# Designing an antibody against a plant transmembrane protein 256 homolog

An arginine stands out at this site, beside two acidic loop residues and at the head of a helical stretch bearing threonine, tyrosine, another arginine and leucine. The target is a transmembrane protein 256 homolog from flowering plants (Magnoliopsida), and the binder is an antibody Fv. All structures and binding effects here are computed, not measured.

Target sequence: MDPRLWHKVAALSALGLGSYGAHGFKPKNPSYKEVWHTASLYHLVHTAALLAAPITSRPNIFGGLLTTGIVTFSGTCYAVAYLEDRTYSRLAPIGGFAFIGAWASLLF

Starting antibody: VH: EVQLQESGPSLVKPSQTLSLTCSVTGDSVEFFPYSWIRKFPGNKLEYMGYILLFDYTDYHPSLKSRISITRDTSKNQYYLQLNSVTTEDTATYYCARTPGGYWGQGTSVTVSS VL: DIVLTQSPATLSVTPGDSVSLSCRASQSVSDNLHWYQQKSHESPRLLIKYATTLLSGIPSRFSGSGSGTDFTLSINSVETEDFGMYFCQQVYSEAWTFGGGTKLEIK

Modelled complex:
Amino acid sequence: MDPRLWHKVAALSALGLGSYGAHGFKPKNPSYKEVWHTASLYHLVHTAALLAAPITSRPNIFGGLLTTGIVTFSGTCYAVAYLEDRTYSRLAPIGGFAFIGAWASLLF
Amino acid sequence: EVQLQESGPSLVKPSQTLSLTCSVTGDSVEFFPYSWIRKFPGNKLEYMGYILLFDYTDYHPSLKSRISITRDTSKNQYYLQLNSVTTEDTATYYCARTPGGYWGQGTSVTVSS
Amino acid sequence: DIVLTQSPATLSVTPGDSVSLSCRASQSVSDNLHWYQQKSHESPRLLIKYATTLLSGIPSRFSGSGSGTDFTLSINSVETEDFGMYFCQQVYSEAWTFGGGTKLEIK
Repeated sequence: MDPRLWHKVAALSALGLGSYGAHGFKPKNPSYKEVWHTASLYHLVHTAALLAAPITSRPNIFGGLLTTGIVTFSGTCYAVAYLEDRTYSRLAPIGGFAFIGAWASLLF
Repeated sequence: EVQLQESGPSLVKPSQTLSLTCSVTGDSVEFFPYSWIRKFPGNKLEYMGYILLFDYTDYHPSLKSRISITRDTSKNQYYLQLNSVTTEDTATYYCARTPGGYWGQGTSVTVSS
Repeated sequence: DIVLTQSPATLSVTPGDSVSLSCRASQSVSDNLHWYQQKSHESPRLLIKYATTLLSGIPSRFSGSGSGTDFTLSINSVETEDFGMYFCQQVYSEAWTFGGGTKLEIK
């Protein structure tokens, strides 16, 4: 996969999933709309940050950790909301540590 | 349609390792949480543990020192290993997809010398 | 471990009666409580997840209520196919546990 293509896919998926959350996602328990919104928020914010990775001191570390965080944190929250099954939330700390690691890598 | 089927020995000797296989069809073992549950004589259920994405596992604390749940996505199977069994591990063992909507038929395991 | 106490242990009813089954947790589990049915010679079946959410394919005569420590499974107008064991399960803490069960039997 062309690395430039997957950045575009990440951005388009964030917009598509955000639009779905606002207009098409109708969970049995309405509180899962808030979980979806959180997933979409973190997805969009860190996708935007990912576009800046080439100008950072460690682009591969920063971009890789952001990507891991998007997949594991936002993906986890989307799964929790869509399936209405909180078991997936056990994976959220993996994504959270990946995000923390990404931002911390900018210190070095 | 999701189907789960347990397989393995029906008799295991004390101090040995119980090894069971769950074969899954109609779903991937990679994406959904898959669990092992056992039913003791007297109709008591015990939740043993599960495996989730990235091989994340969570085990009942009383079993944590001797249980292992693994999977093989190429065969679409997941496995239970329970070490150092005693007669108190005699039970019917079920595999299930968490959140508990799909269960296997169960396999009876007796631990006896 | 969170202990779940189900009562009564056995409930004898005539088809058509409405019943309530109790599950009490030793500490708050919020709404992290599932209800299962196990009929004779069958695997358990999930009826209700997260205290109140009825699974697809489960008859509407089943309902769940409660939060915190006290939970109730209600069956409105029991049918002959409803007899069997009912279990609650908490999924709040890592030591997920089941209650001891309530046997629903014909009077």

Numbering runs sequentially along each chain. Antibody residues are marked heavy or light, and all others belong to the target. Each step modifies the current lead, the best design so far.

## Step 1: heavy L52T

What is the expected binding outcome of heavy L52T?

Result: Likely much impaired relative to the starting design.

Heavy Leu52, in CDR-H2, rests against Thr87, Tyr88 and Leu91. With threonine, the model cannot place the antibody reliably. The shorter, more polar side chain probably fails to fill this largely nonpolar patch. Leucine stays.

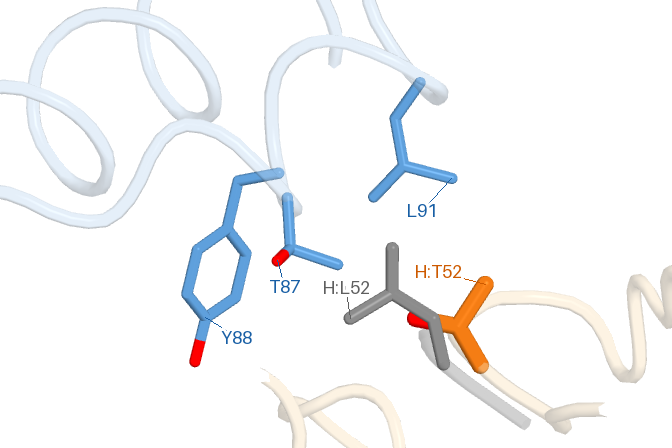
Heavy L52T overlaid on the earlier pose near Thr87, Tyr88 and Leu91, with the old side chain gray, the new one orange and target residues blue. Throughout, dashed lines are the polar contacts of just the one model drawn; the text goes by what most predictions agree on, which may be fewer bonds.

## Step 2: light W96R

Suppose someone swaps in light W96R. Is that an upgrade?

Result: Yes, a predicted upgrade, and it becomes the current lead.

Light Trp96, in CDR-L3, lies against Thr87. The arginine instead sits near Arg90, where like charges would ordinarily repel. These contacts do not explain the gain.

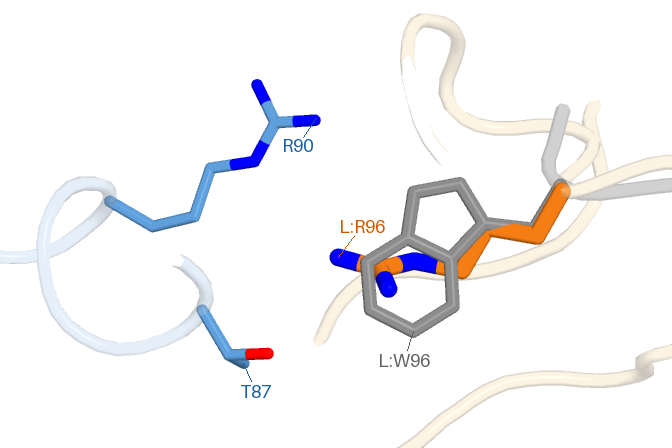
Light W96R with Thr87 and Arg90.

## Step 3: heavy P99S and G100E

Does heavy P99S with G100E show enhanced affinity over the current lead?

Result: No, predicted affinity is comparable, so neither is kept.

In CDR-H3, heavy Ser99 preserves proline's contact with Asp85 and adds a hydrogen bond to it. Heavy Gly100 has no lasting contact, whereas glutamate brings a negative charge near Asp85. Attraction and repulsion may cancel.

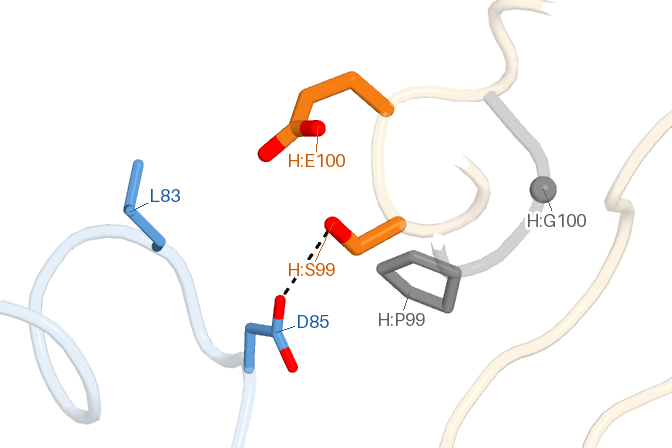
Heavy P99S and G100E with Leu83 and Asp85.

## Step 4: light L55R

Can we order light L55R without losing binding?

Result: Yes, binding is expected to hold steady. The lead is unchanged.

Leucine and arginine at this CDR-L2 position both merely graze Lys28, probably too loosely for the added charge to matter.

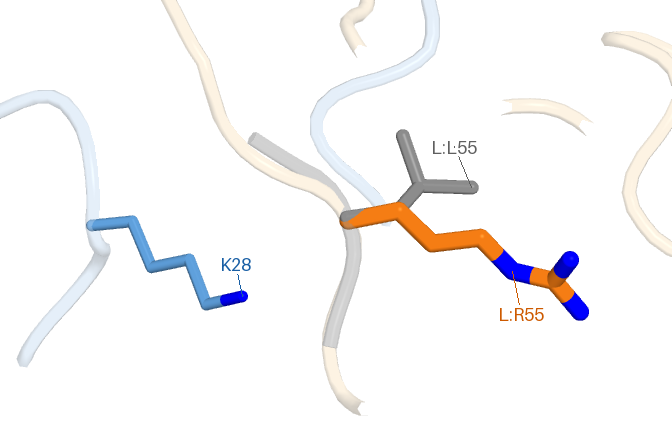
Light L55R with Lys28.

## Step 5: heavy P99H and light D31T

Should we worry that heavy P99H with light D31T might wreck binding?

Result: No, the pair seems to leave predicted binding alone. It is not adopted.

Heavy residue 99 shifts its contact from Asp85 to Leu83, while light Tyr50 settles against Asp85. In CDR-L1, light Asp31's salt bridge with Arg86 becomes a threonine hydrogen bond. A neutral polar partner may suffice there, although the histidine could mask a cost.

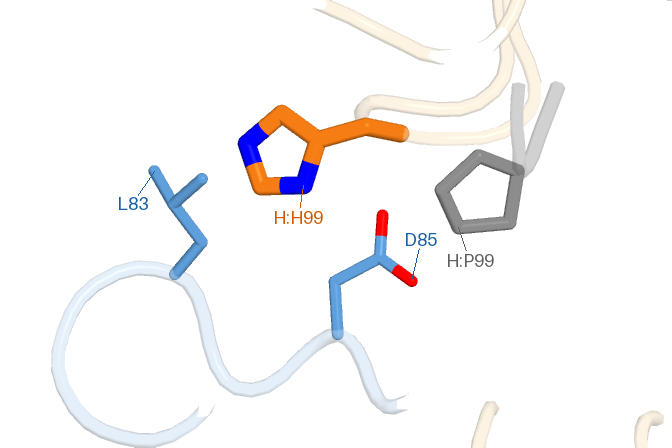
Heavy P99H with Leu83 and Asp85.

## Step 6: heavy L53P

How is heavy L53P expected to bind relative to the current lead?

Result: Binding is likely improved, and the mutation is carried forward.

Heavy Leu53 touches Leu91, and proline reaches Tyr88 as well. Heavy Leu52 gives up its Tyr88 contact, while heavy Tyr50 gains a hydrogen bond to Arg90. Proline's rigid ring may hold CDR-H2 in a shape that suits the helix.

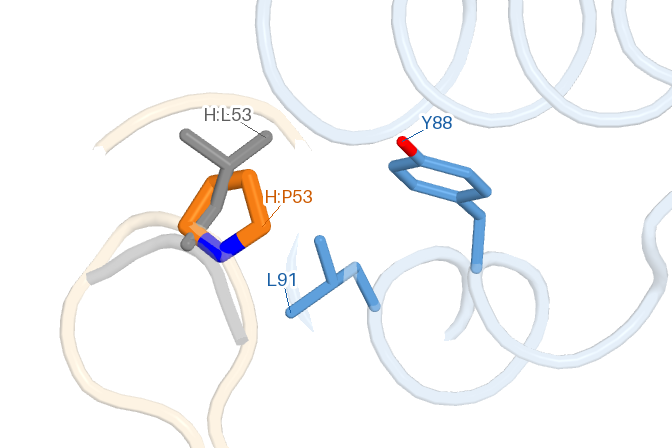
Heavy L53P with Tyr88 and Leu91.

## Step 7: heavy Y50E

Would swapping in heavy Y50E be an upgrade?

Result: No, it is a large predicted downgrade. Tyrosine stays.

Heavy Tyr50 leans on Thr87 and hydrogen-bonds to Arg90. Glutamate could in principle pair with that arginine, but it hardly reaches either residue, and heavy Phe32 loses Leu83. The ring's bulk and reach appear more useful than a complementary charge.

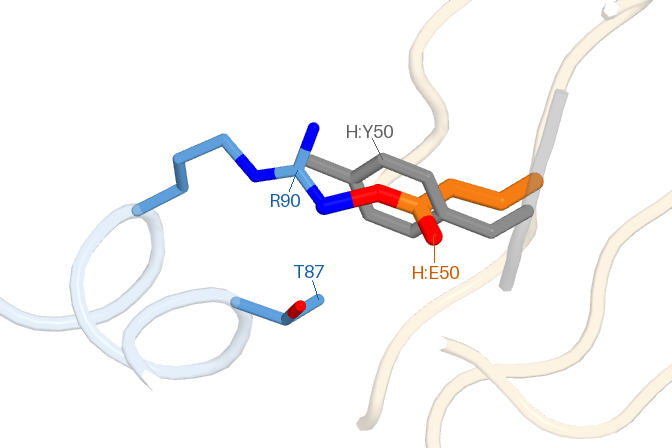
Heavy Y50E with Thr87 and Arg90.

## Step 8: heavy P33G and P99S

Does heavy P33G with P99S enhance affinity?

Result: Yes, predicted affinity is enhanced, and both join the lead.

In CDR-H1, heavy Pro33 sits against Thr87 and Tyr88. Glycine instead makes a backbone hydrogen bond to Tyr88, and heavy Phe31 loses its own. Heavy Ser99 still touches Asp85 and adds a backbone hydrogen bond, while heavy Thr98 also bonds to Asp85.

Heavy Leu52 regains Tyr88, and Lys28 trades a bond to the light Leu54 backbone for contact with light Thr53. Removing the prolines frees backbone NH groups and may let the loops settle, but neither mutation can be credited alone.

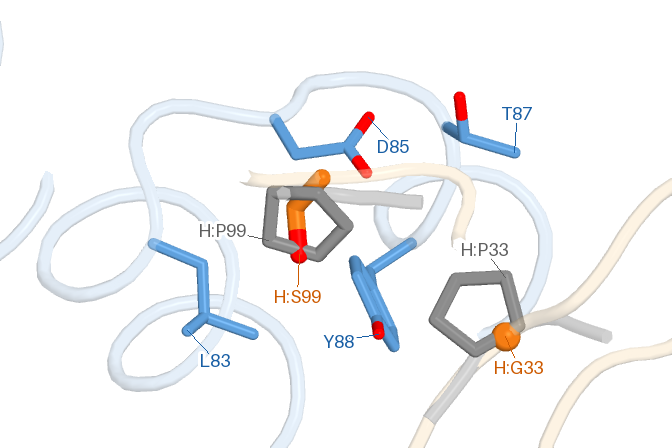
Heavy P33G and P99S with Leu83, Asp85, Thr87 and Tyr88.

## Step 9: light S56N

Is light S56N safe to order without losing binding?

Result: Yes, modelled binding holds steady. The lead keeps serine.

Both small polar residues hydrogen-bond to Lys28 from CDR-L2. The light Leu54 backbone also recovers its bond to Lys28, with no evident benefit.

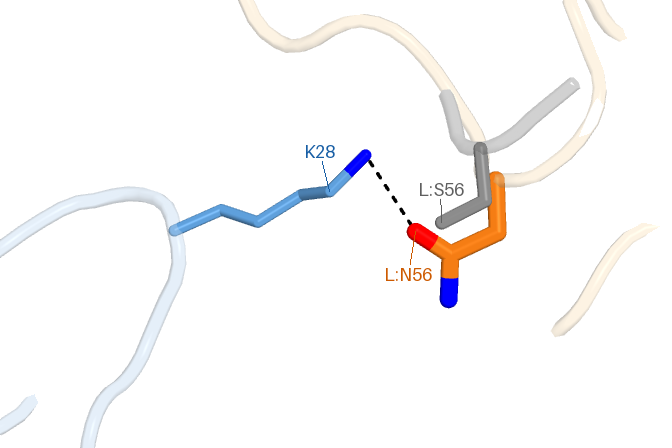
Light S56N with Lys28.

## Step 10: heavy Y56Q and light Y50W

Is there reason to fear for binding with heavy Y56Q and light Y50W?

Result: Yes, binding is predicted to worsen sharply. Both tyrosines stay.

Heavy Tyr56, in CDR-H2, lies along Arg90 and Leu91 and hydrogen-bonds to Arg90. Light Tyr50, in CDR-L2, rests on Arg86 and bonds to its backbone. The variant has no dependable pose. Glutamine removes a ring, while tryptophan adds bulk and lacks the hydroxyl, so either could be responsible.

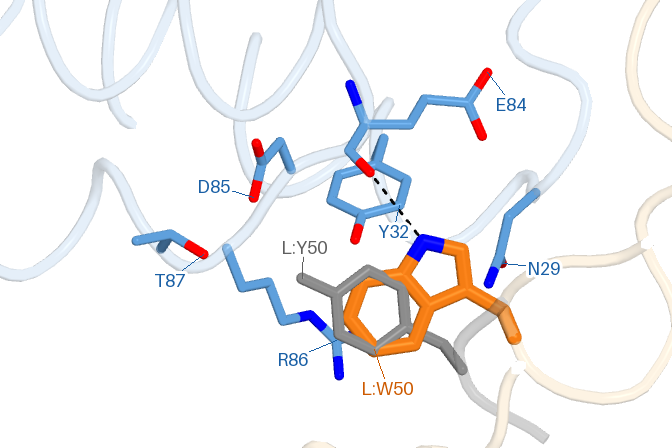
Light Y50W with nearby Tyr32, Asp85, Arg86 and Thr87.

## Step 11: heavy F54W and G100S

What binding outcome is expected from heavy F54W with G100S?

Result: Likely improved relative to the current lead, so both are kept.

Heavy Trp54, in CDR-H2, contacts Thr72 and Leu91 just as phenylalanine does, perhaps covering them more fully. Heavy Ser100, like glycine, stays off the target, but neighboring heavy Ser99 now bonds to Asp85 through its side chain instead of its backbone. Either change could supply the gain.

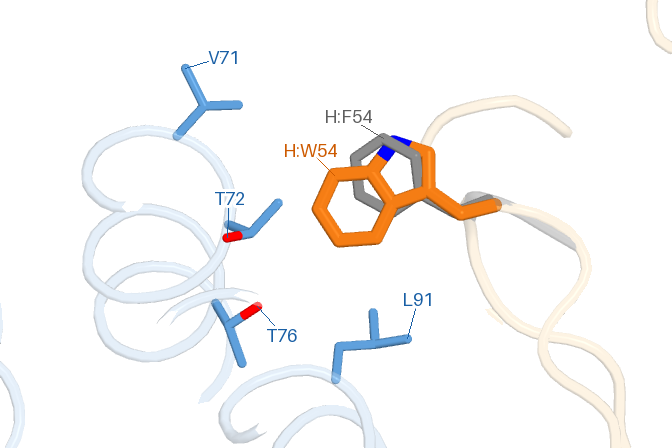
Heavy F54W with Val71, Thr72, Thr76 and Leu91.

## Step 12: heavy L52S and light N32R

Suppose heavy L52S and light N32R go in together. Is that an upgrade?

Result: No, a severe predicted downgrade, and both are dropped.

The lead's heavy Leu52 covers Thr87, Tyr88 and Leu91, and light Asn32, in CDR-L1, hydrogen-bonds to Arg86. No trustworthy pose emerges for the variant. Serine plausibly repeats threonine's problem from step 1, and the new arginine may repel Arg86, but their effects cannot be separated.

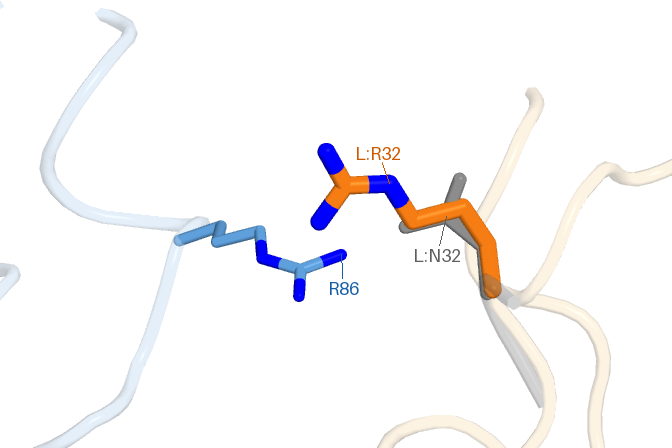
Light N32R overlaid on the earlier pose beside Arg86.

## Step 13: heavy F32P

Does the heavy F32P variant show enhanced affinity?

Result: No, predicted affinity is diminished. Phenylalanine stays.

Heavy Phe32, in CDR-H1, makes a hydrophobic contact with Leu83. Proline loses it and only brushes Tyr88. It is probably too short to reach Leu83 and may also distort the loop.

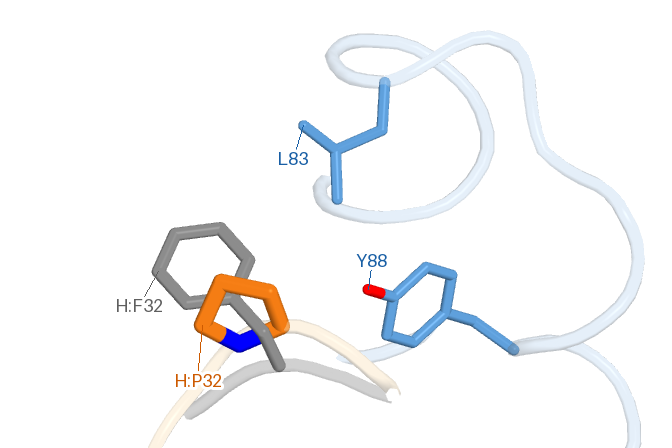
Heavy F32P with Leu83 and Tyr88.

## Step 14: light D31E and Y50F

Can we order light D31E with Y50F and keep binding?

Result: No, predicted binding drops steeply. The lead is unchanged.

Light Glu31 retains aspartate's charge but loses the Arg86 salt bridge and just skims Asn29. Light Phe50 lies against Asp85 and Arg86 but has no hydroxyl for the Arg86 backbone.

Light Asn32 also loses its bond to Arg86, heavy Thr98 trades its Asp85 bond for contact with Thr87, and heavy Ser99 stops nestling against Asp85. A regained bond from light Leu54 to Lys28 does not compensate. Together, these conservative mutations appear to unravel the polar network.

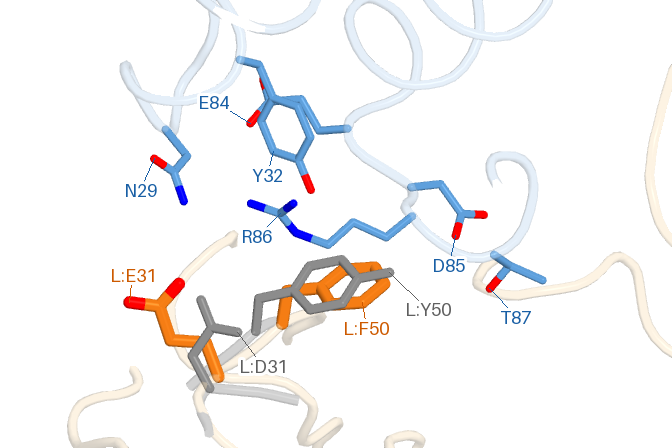
Light D31E and Y50F with Asn29, Asp85, Arg86 and Thr87.

## Step 15: light R96W

Should we worry about binding with light R96W?

Result: Yes, binding is predicted to worsen. Arginine stays.

In the current lead, light Arg96 both touches Thr87 and hydrogen-bonds to it. Tryptophan keeps only the touch, and light Asn32 loses its Arg86 bond, though light Leu54 regains Lys28. This reversal agrees with step 2 and suggests that arginine's polar reach helps.

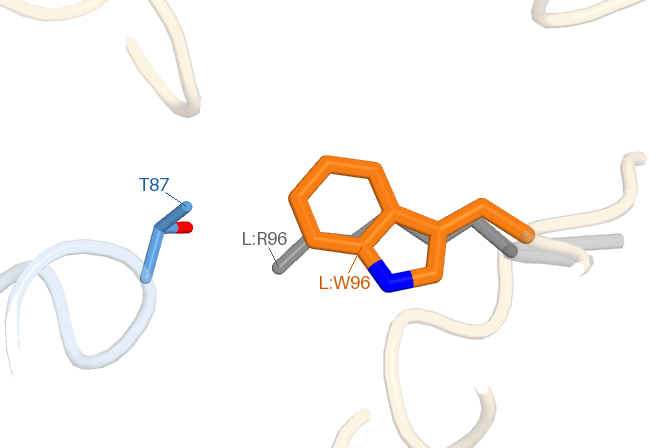
Light R96W with Thr87.

## Step 16: heavy Y50D and T98Y

How are heavy Y50D and T98Y together expected to affect binding?

Result: Binding is likely much impaired, and neither is kept.

Heavy Tyr50 engages Thr87 and Arg90, while heavy Thr98, in CDR-H3, hydrogen-bonds to Asp85. The variant's placement is uncertain. Aspartate is even shorter than the glutamate of step 7, and the new tyrosine may crowd Asp85, so either could contribute.

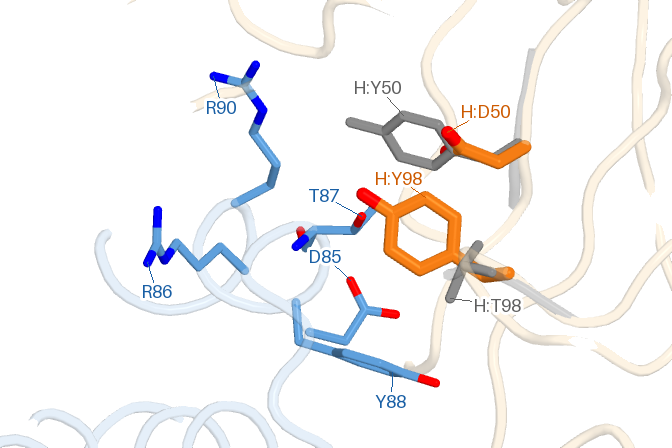
Heavy Y50D and T98Y overlaid on the earlier pose near Asp85, Thr87 and Arg90.

## Step 17: heavy L52R

Would heavy L52R be an upgrade?

Result: No, it is a major predicted downgrade. Leucine stays.

Arginine replaces the side chain seated on Thr87, Tyr88 and Leu91, and the model finds no convincing pose. With threonine and serine also faring badly, the latter in a pair, the position seems to need a nonpolar residue of about leucine's size.

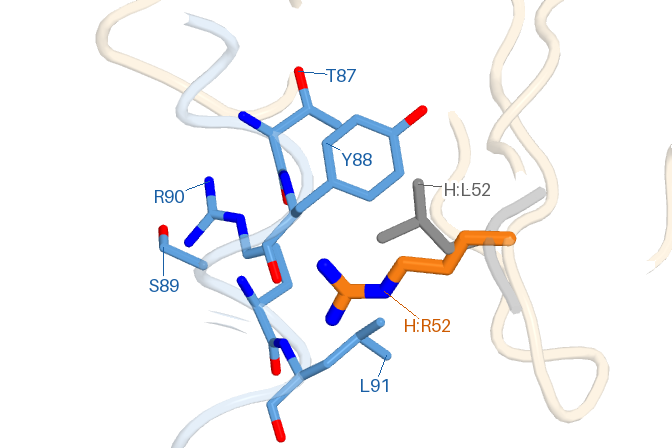
Heavy L52R overlaid on the earlier pose near Thr87, Tyr88, Arg90 and Leu91.

## What this target wants

The best design is the lead from step 11, carrying heavy P33G, L53P, F54W, P99S and G100S, plus light W96R. It is predicted to bind far better than the start, with a confidently modelled interface.

Final antibody: VH: EVQLQESGPSLVKPSQTLSLTCSVTGDSVEFFGYSWIRKFPGNKLEYMGYILPWDYTDYHPSLKSRISITRDTSKNQYYLQLNSVTTEDTATYYCARTSSGYWGQGTSVTVSS VL: DIVLTQSPATLSVTPGDSVSLSCRASQSVSDNLHWYQQKSHESPRLLIKYATTLLSGIPSRFSGSGSGTDFTLSINSVETEDFGMYFCQQVYSEARTFGGGTKLEIK

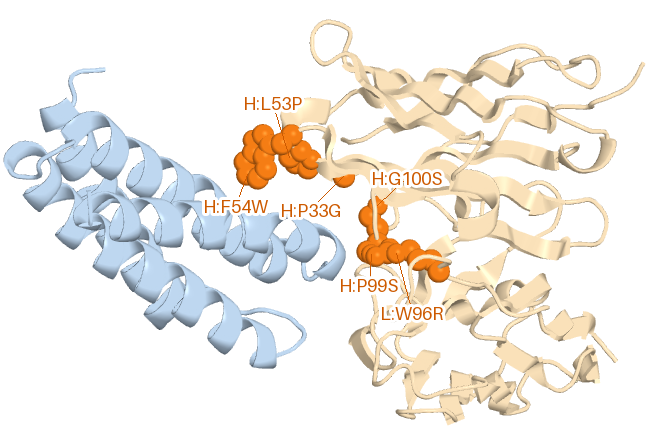
The final complex, with the target pale blue, the antibody pale orange and side chains that differ from the start as orange spheres.

On the helical surface, the predictions favor nonpolar and aromatic side chains: heavy Leu52 and Pro53 against Tyr88 and Leu91, heavy Trp54 against Thr72 and Leu91, heavy Phe32 on Leu83, and heavy Tyr50 and Tyr56 at Arg90. Heavy Gly33 offers its backbone to Tyr88.

From Asp85 to Thr87, they favor well-placed polar groups. Heavy Thr98 and Ser99 bond to Asp85, light Asp31, Asn32 and Tyr50 hold Arg86, and light Arg96 bonds to Thr87. Light Lys49, in the framework, reaches the backbone of Leu83 and Glu84 but is never varied. Light positions 55 and 56, near Lys28, appear tolerant.

The predictions argue against polar or charged residues at heavy 52, acids at heavy 50, proline at heavy 32, and paired changes that break the hydrogen bonds around Arg86. Here, a matching charge seems to help only when the side chain also fits.